Side-chain swaps in a minibinder against PTS sugar transporter subunit IIA

The target is a bacterial PTS sugar transporter subunit IIA.

Target sequence: MKLSEIIKEEDIILDFKANTKSDVLKILVGNVKNHFDADSLLSLLMEREKLGSTGVGEGVALPHVRMDAIESPIVVLGRSQKPLDFDAIDKKPCRLFFLVLGPTKQEAQEEYLQTMAKISRLMRDVEVRQKLLRAKTPAEIVARIKELEN

Starting minibinder: MKKKLTEEEEEDEKVEEFFLEFVDRFYLKIQKKYSKNEKISPEDVLSNAFVIALFQFQDKDDKFYFRIFYAFLKKIKKKLQ

This is the structural model for those sequences.
Amino acid sequence: MKLSEIIKEEDIILDFKANTKSDVLKILVGNVKNHFDADSLLSLLMEREKLGSTGVGEGVALPHVRMDAIESPIVVLGRSQKPLDFDAIDKKPCRLFFLVLGPTKQEAQEEYLQTMAKISRLMRDVEVRQKLLRAKTPAEIVARIKELEN
Amino acid sequence: MKKKLTEEEEEDEKVEEFFLEFVDRFYLKIQKKYSKNEKISPEDVLSNAFVIALFQFQDKDDKFYFRIFYAFLKKIKKKLQ
Repeated sequence: MKLSEIIKEEDIILDFKANTKSDVLKILVGNVKNHFDADSLLSLLMEREKLGSTGVGEGVALPHVRMDAIESPIVVLGRSQKPLDFDAIDKKPCRLFFLVLGPTKQEAQEEYLQTMAKISRLMRDVEVRQKLLRAKTPAEIVARIKELEN
Repeated sequence: MKKKLTEEEEEDEKVEEFFLEFVDRFYLKIQKKYSKNEKISPEDVLSNAFVIALFQFQDKDDKFYFRIFYAFLKKIKKKLQ
């Protein structure tokens, strides 16, 4: 499944304000649609971060966890207004955040990993990161992902 | 040519060492958490190593990283039983 088919305009939050890792995760979780227990999901994500930061470097973070209530991967893309301390592995602040939620069933494990691999490889390219940082609208973000994911 | 093959082998070893260090650092914590809270699993810990490795290391195809992911997952699950 292509990343542009997973990430829709409604899944994108541009220029949000946050001061802490918890603030970032709360904002991203708040964009996840429907009947999720947001407090439980936030708690699970914070607990997950304590085992090792999901800030992968160069201003990018991929907070991720699996949960029972979904059938396929969900991705929320956030861009913060300013760089934020996320305890990333390279100790640099982060501006691009990909929340990835996966199902808990084992047969879905590969699709979940493939989704994260697609994001990680796409974000590795500095020119891609710059294009996403300069984008003006969620529609432009989706268009850039669609252009660059192949 | 001989040096080119050695560099590839060194890079593969760096990725494997990264996964090993990541798992070793979390082993006691994972074991304790795994036995008390099944929502945080070896897969979750290794997913982070997987994502970071894909971001940090160059020019390995996804099959290489999947192979390493599942190899370490098998080792962790065996050790936790």

All structures and binding outcomes here are computer predictions, and none has been measured.

1. The variant I40K/K77F is a far poorer predicted binder than the starting design, which remains the template. In the template, the binder's loop residue Ile40 rests against the target's Glu47 and Leu51, while Lys77 in helix 3 only grazes the target's Gln106. The model cannot place the variant reliably. A charge replacing a hydrophobic contact is a plausible cause, but the two swaps cannot be separated.

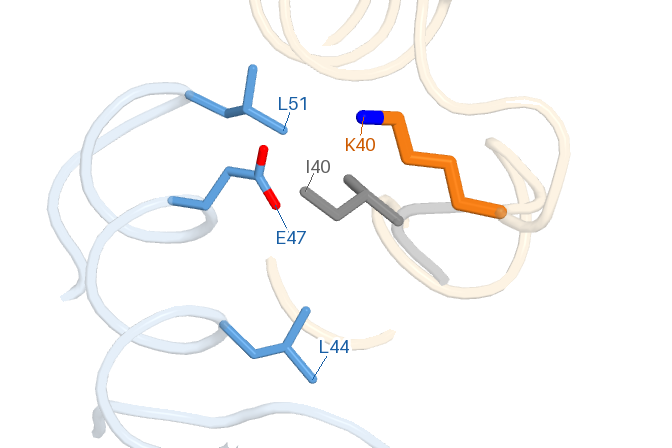
I40K near the target's Leu44, Glu47 and Leu51, with the variant laid onto the earlier pose, the old side chain gray, the new one orange and target residues blue. These views use one predicted model apiece and draw its polar contacts as dashes; some don't hold up in repeat predictions, and the text doesn't count them.

2. F66K underperforms in silico and is dropped. From helix 3, the binder's Phe66 lies against the target's Leu113 and Gln114, whereas lysine finds no stable partner. A backbone hydrogen bond between the binder's Lys60 and the target's Arg121 also disappears. A flexible, charged side chain is probably a poor cover for the leucine.

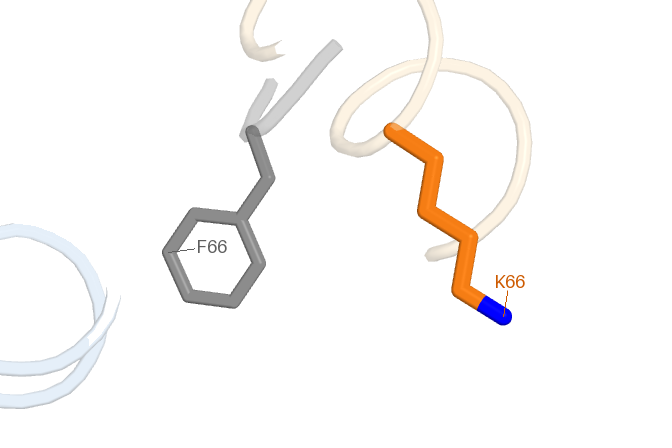
F66K with the old binder laid onto the new pose, where no target residue is near enough to be drawn.

3. I52Q comes out ahead in the prediction and becomes the template. Ile52, in the binder's helix 2, packs against the target's Val56 and Ile89. Glutamine gives up Ile89 but keeps Val56 and adds hydrogen bonds to the target's backbone at Ser53 and Gly55. Loops often leave backbone polar groups free, and an amide that pairs with them seems worth more here than the lost packing. Contacts shift elsewhere too, with the binder's Asn48 gaining a backbone hydrogen bond to the target's His64.

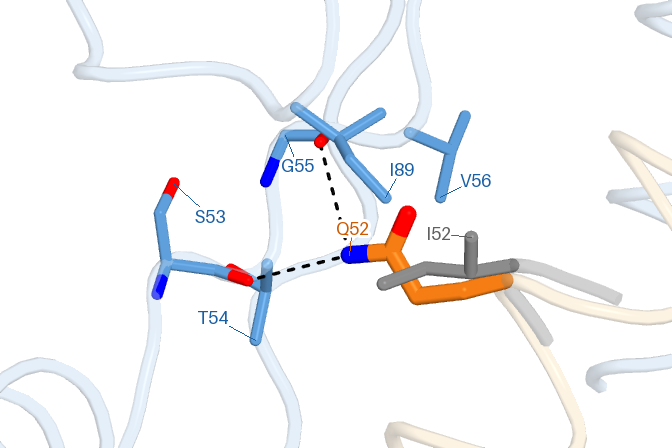
I52Q beside the target's Ser53, Thr54, Gly55, Val56 and Ile89.

4. Q58P/F66L comes out about level in the prediction, so the template is unchanged. In a binder loop, Pro58 retains the glutamine's contact with the target's Arg124 and adds a backbone hydrogen bond to its Arg121. The binder's Leu66 still meets the target's Glu110 and Leu113 but no longer reaches Gln114. Set beside F66K, this suggests that position 66 needs hydrophobicity more than a ring, although the proline could be masking a cost.

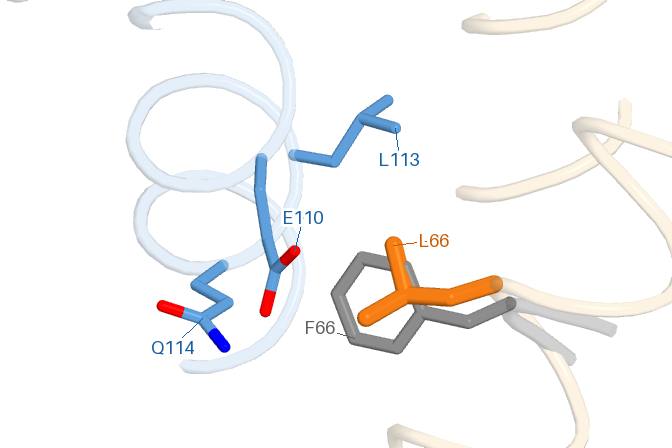
F66L facing the target's Glu110, Leu113 and Gln114.

5. By the model, R25K/S47V is much less likely to bind, and neither swap is kept. Arg25 in the binder's helix 1 hydrogen-bonds to the backbone of the target's Leu51, a link the shorter lysine does not maintain. In helix 2, Ser47 makes only glancing contacts, while valine presses on the target's Leu113 and Met116. Meanwhile the binder's Asn48 loses hydrogen bonds to the target's Gly52 and His64. The added bulk may displace this neighbor, or the missing arginine may be responsible.

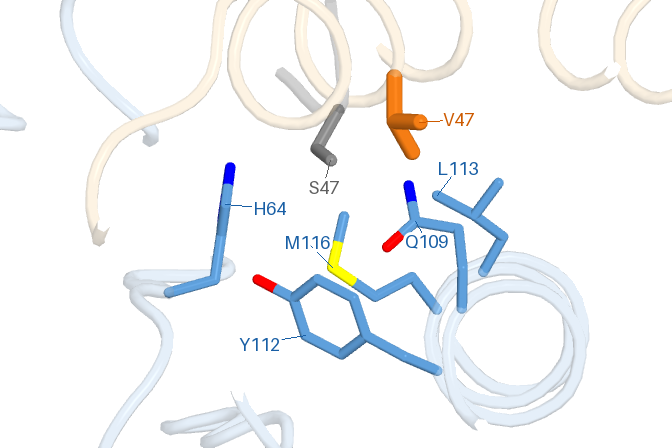
S47V among the target's His64, Gln109, Tyr112, Leu113 and Met116.

6. F57V falls far behind in the prediction and is discarded. At this binder loop position, both phenylalanine and valine merely brush the target's Arg124, and the only loss is a distant contact between the binder's Lys29 and the target's Leu51. The contacts do not explain so large an effect. The ring may instead support the binder's own fold.

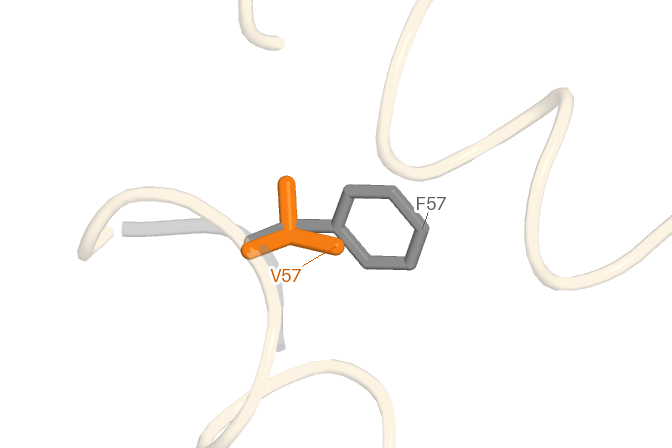
F57V, with no target residue close enough to appear.

7. K39M/F55H is a poorer predicted binder, and the template stands. In a binder loop, Met39 packs against the target's Leu44, which lysine hardly reaches. Phe55 in helix 2 spans the target's Val56, Gly57, Glu58, Met123 and Arg124. Of these, histidine holds only Val56 and Arg124, though the backbone hydrogen bond to the target's Ser120 survives. The smaller, more polar ring probably fills this site less well, but its effect is not isolated.

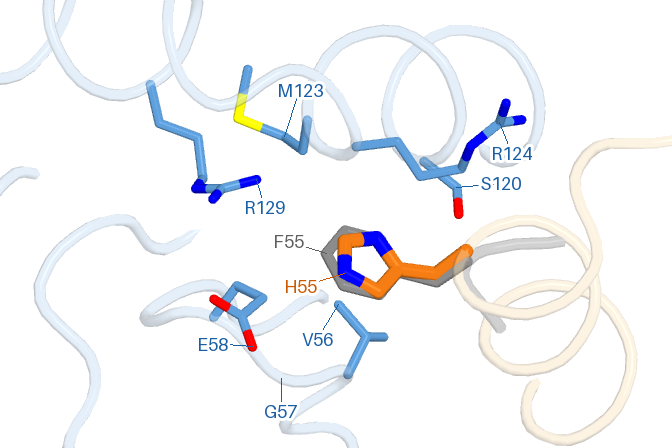
F55H with the target's Val56, Gly57, Glu58, Ser120, Met123, Arg124 and Arg129.

8. E43T/F69L underperforms heavily in silico and is not carried forward. The template's Glu43, in helix 2, forms a salt bridge with the target's Arg66, and its Phe69, in helix 3, lies on the target's Gln109 and Leu113. No dependable placement emerges for the variant. Threonine cannot supply the negative charge and leucine lacks the broad ring face, so either loss could matter.

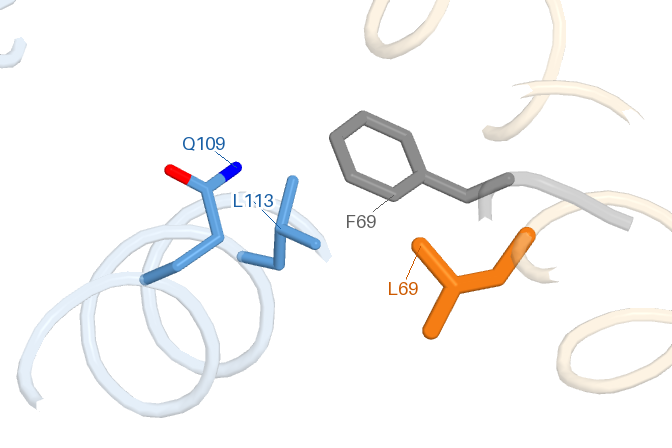
F69L near the target's Gln109 and Leu113, with the variant superposed on the earlier pose.

9. The model rates S47H/V51M as far less likely to bind, leaving the template in place. The binder's His47 reaches the target's Arg66, Tyr112, Leu113 and Met116 and hydrogen-bonds to its Gln109. One turn along the helix, Val51 sits against the target's Leu62 and Met116, with a backbone hydrogen bond to Ser120. Methionine keeps only Leu62 of these, extending instead to Thr54, Val56 and His64. The binder's Asn48 again loses its hydrogen bond to the target's His64. Despite their new contacts, the larger side chains may keep helix 2 from seating properly.

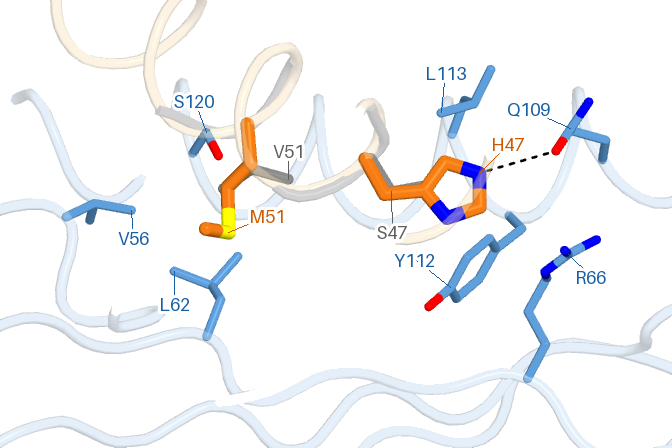
S47H/V51M amid the target's Val56, Leu62, Arg66, Gln109, Tyr112, Leu113 and Ser120.

10. N48L is a much poorer predicted binder and is set aside. The binder's Asn48, in helix 2, packs against the target's Arg48, Thr54 and His64, hydrogen-bonds to the backbone of Gly52 and Ser53, and has a backbone hydrogen bond with His64. Leucine touches the target's Leu51, Gly52 and Thr54 but forms none of these bonds. Because the two side chains are similar in size, the result points to the amide as the important feature.

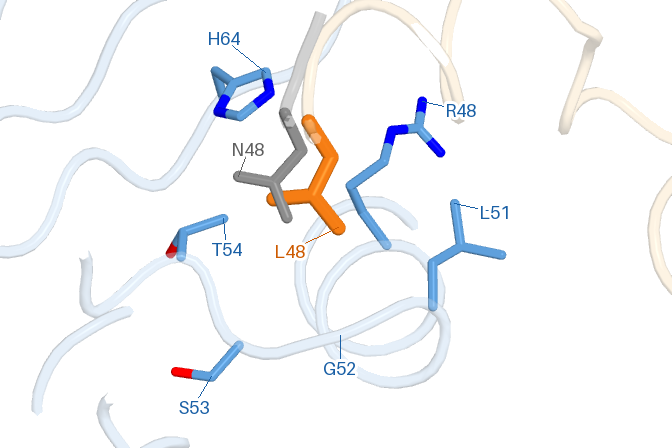
N48L beside the target's Arg48, Leu51, Gly52, Ser53, Thr54 and His64.

11. With F50L the design comes out behind in the prediction, and the template is retained. Phe50, in the binder's helix 2, covers the target's Leu113 and Ala117, but leucine reaches only Leu113. The binder's Phe66 picks up Ala117, while its Phe55 loses the backbone hydrogen bond to the target's Ser120. Alanine leaves a shallow hollow on a helix surface, which a large ring presumably fills better.

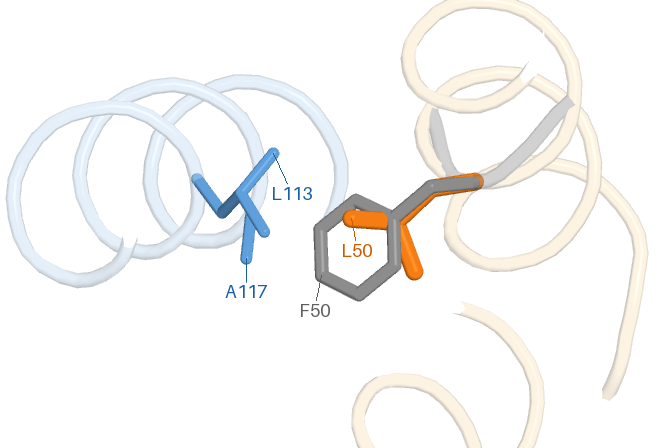
F50L opposite the target's Leu113 and Ala117.

12. S47T/F55E underperforms by a wide margin in silico, and both swaps are dropped. The binder's Thr47 packs against the target's His64, Tyr112, Leu113 and Met116 and hydrogen-bonds to its Gln109. Glu55, however, abandons the phenylalanine's broad contact and just skims the target's Val56 and Ser120. A carboxylate seems ill suited to a site lined by the target's Val56, Met123 and acidic Glu58, even with Arg124 nearby. The threonine may share the blame, since the binder's Asn48 again loses a hydrogen bond, this time to the target's Ser53.

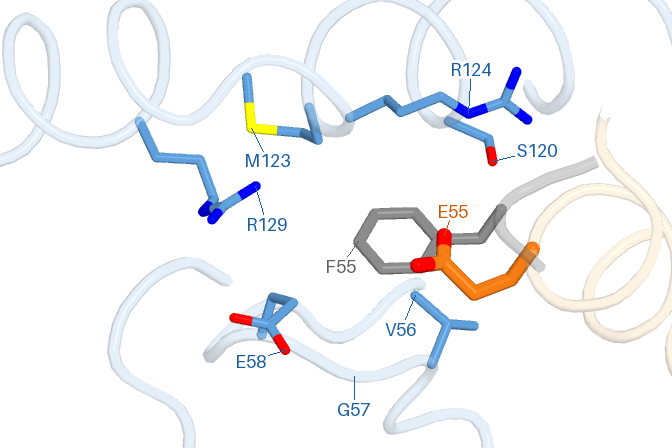
F55E with the target's Val56, Gly57, Glu58, Ser120, Met123, Arg124 and Arg129.

13. N48Y is less likely to bind, by the model, so asparagine stays. Tyrosine lies along the target's Arg48, Gly52, Ser53 and Thr54 and preserves the hydrogen bond to the Ser53 backbone, but loses those to Gly52 and His64. Keeping part of the polar network may be why it suffers less than leucine on this template. As with leucine, the binder's Val51 loses its backbone hydrogen bond to the target's Ser120, suggesting that position 48 helps position the rest of the helix.

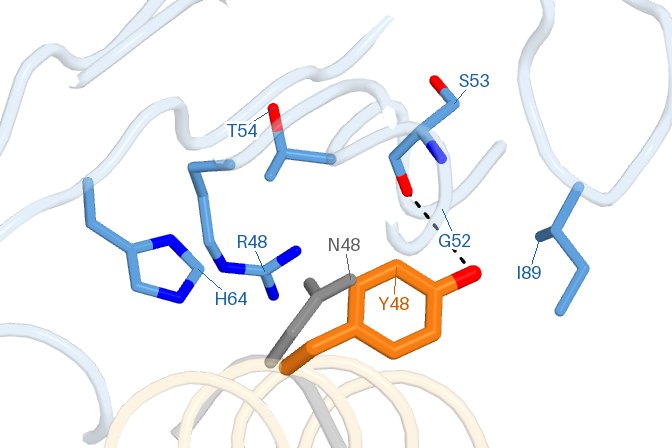
N48Y near the target's Arg48, Gly52, Ser53, Thr54, His64 and Ile89.

14. L54I/F69Y outperforms the template in silico and replaces it, with I52Q carried along. In the binder's helix 2, Ile54 keeps the leucine's packing on the target's Ala117 and Arg121 and its backbone hydrogen bond to Arg124, and also meets Ser120. Tyr69 stays on the target's Leu113 but leaves Gln109. The binder's Ser47 gains a hydrogen bond to the target's His64, while Gln52 loses its bond to the target's Gly55. A closer fit along the target helix could explain the gain, but neither swap can be credited alone.

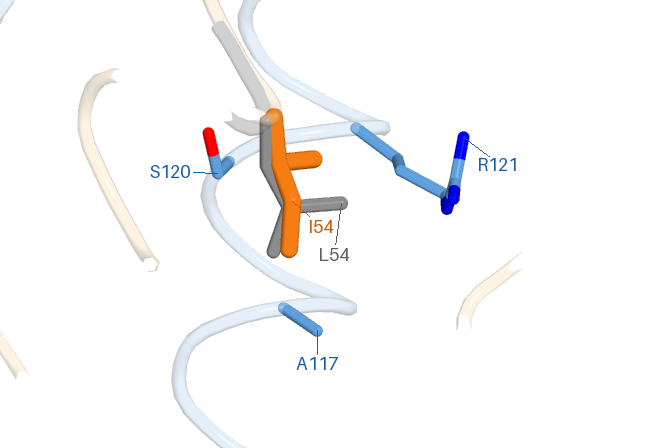
L54I against the target's Ala117, Ser120 and Arg121.

15. F50I/Q52V is a poorer predicted binder than this template and is not adopted. The binder's Ile50 scarcely reaches the target's Leu113 and Ala117. Val52 packs against the target's Val56 and Ile89, much as the original isoleucine does, and cannot hydrogen-bond to the Ser53 backbone. The share of each swap is unknown, but both changes agree with earlier single swaps, which favor a ring at 50 and an amide at 52.

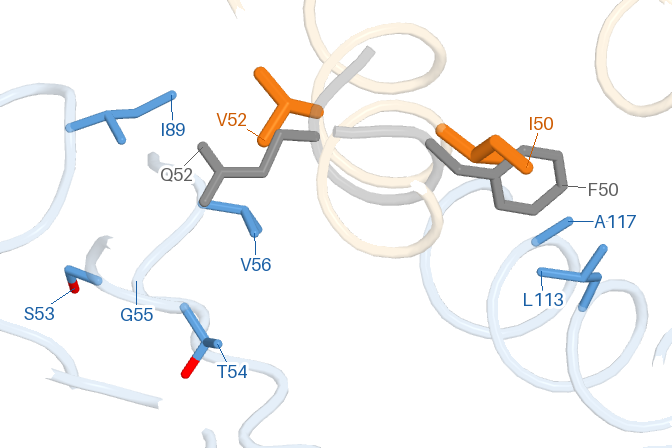
F50I/Q52V with the target's Ser53, Thr54, Gly55, Val56, Ile89, Leu113 and Ala117.

16. N48L, now made on the template carrying L54I/F69Y, comes out behind in the prediction and is dropped. Leucine packs against the target's Arg48, Gly52 and Thr54 without any of the asparagine's hydrogen bonds, and the binder's Gln56 loses its bond to the backbone of the target's Val56. The penalty is milder than before, perhaps because the binder's Val51 keeps its link to the target's Ser120.

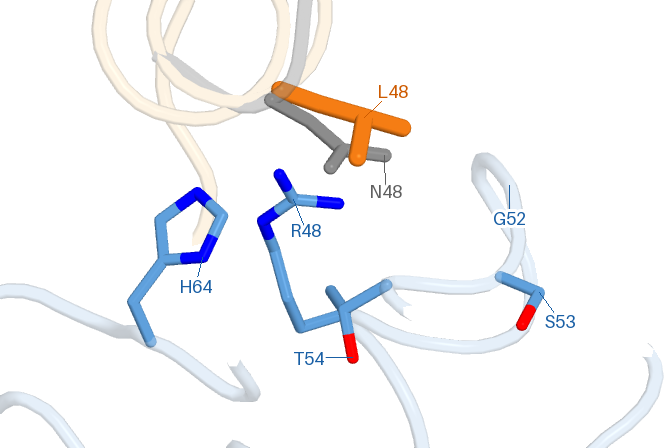
N48L next to the target's Arg48, Gly52, Ser53, Thr54 and His64.

17. E38V performs about as well as the template in silico, and the template is kept. The binder's loop residue Glu38 lies near the target's Glu47, and valine replaces this pairing of like charges with a packing contact. The repulsion may be weak to begin with, as it often is where water can screen the charges.

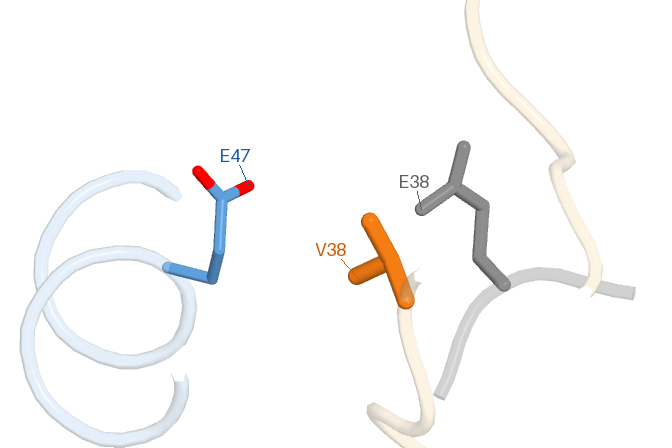
E38V beside the target's Glu47.

The best predicted binder overall is the design from variant 14, which carries I52Q/L54I/F69Y.

Final sequence: MKKKLTEEEEEDEKVEEFFLEFVDRFYLKIQKKYSKNEKISPEDVLSNAFVQAIFQFQDKDDKFYFRIYYAFLKKIKKKLQ

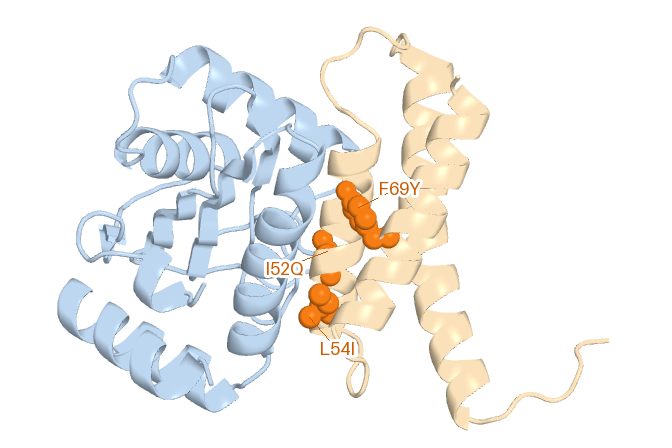
The whole final complex, with the target pale blue, the binder pale orange and the side chains that differ from the start as orange spheres.

The predictions favor an interface centered on the binder's helix 2, polar toward the target's loop and hydrophobic toward its helix. Facing the loop backbone around the target's Gly52 and Ser53, they prefer the amides Asn48 and Gln52. Facing the target's Leu113 and Ala117, they prefer Phe50, supported by a hydrophobic residue at 66 and, less certainly, an aromatic one at 69. The binder's Phe57 is also strongly favored despite its minimal contact.

Evidence from paired swaps is more tentative. It favors a binder with a large nonpolar ring at 55, between the target's Val56 and Met123, and with compact Ser47 and Val51. It also supports Ile54 against the target's Ala117 and Ser120, Ile40 against its Leu51, and Glu43 paired with its Arg66.

The model disfavors replacing the amides with hydrophobic residues or shrinking the ring at 50. Variants that put a charge at 40, 55 or 66, or add bulk at 47 or 51, also fare worse in the predictions, even when they make new contacts.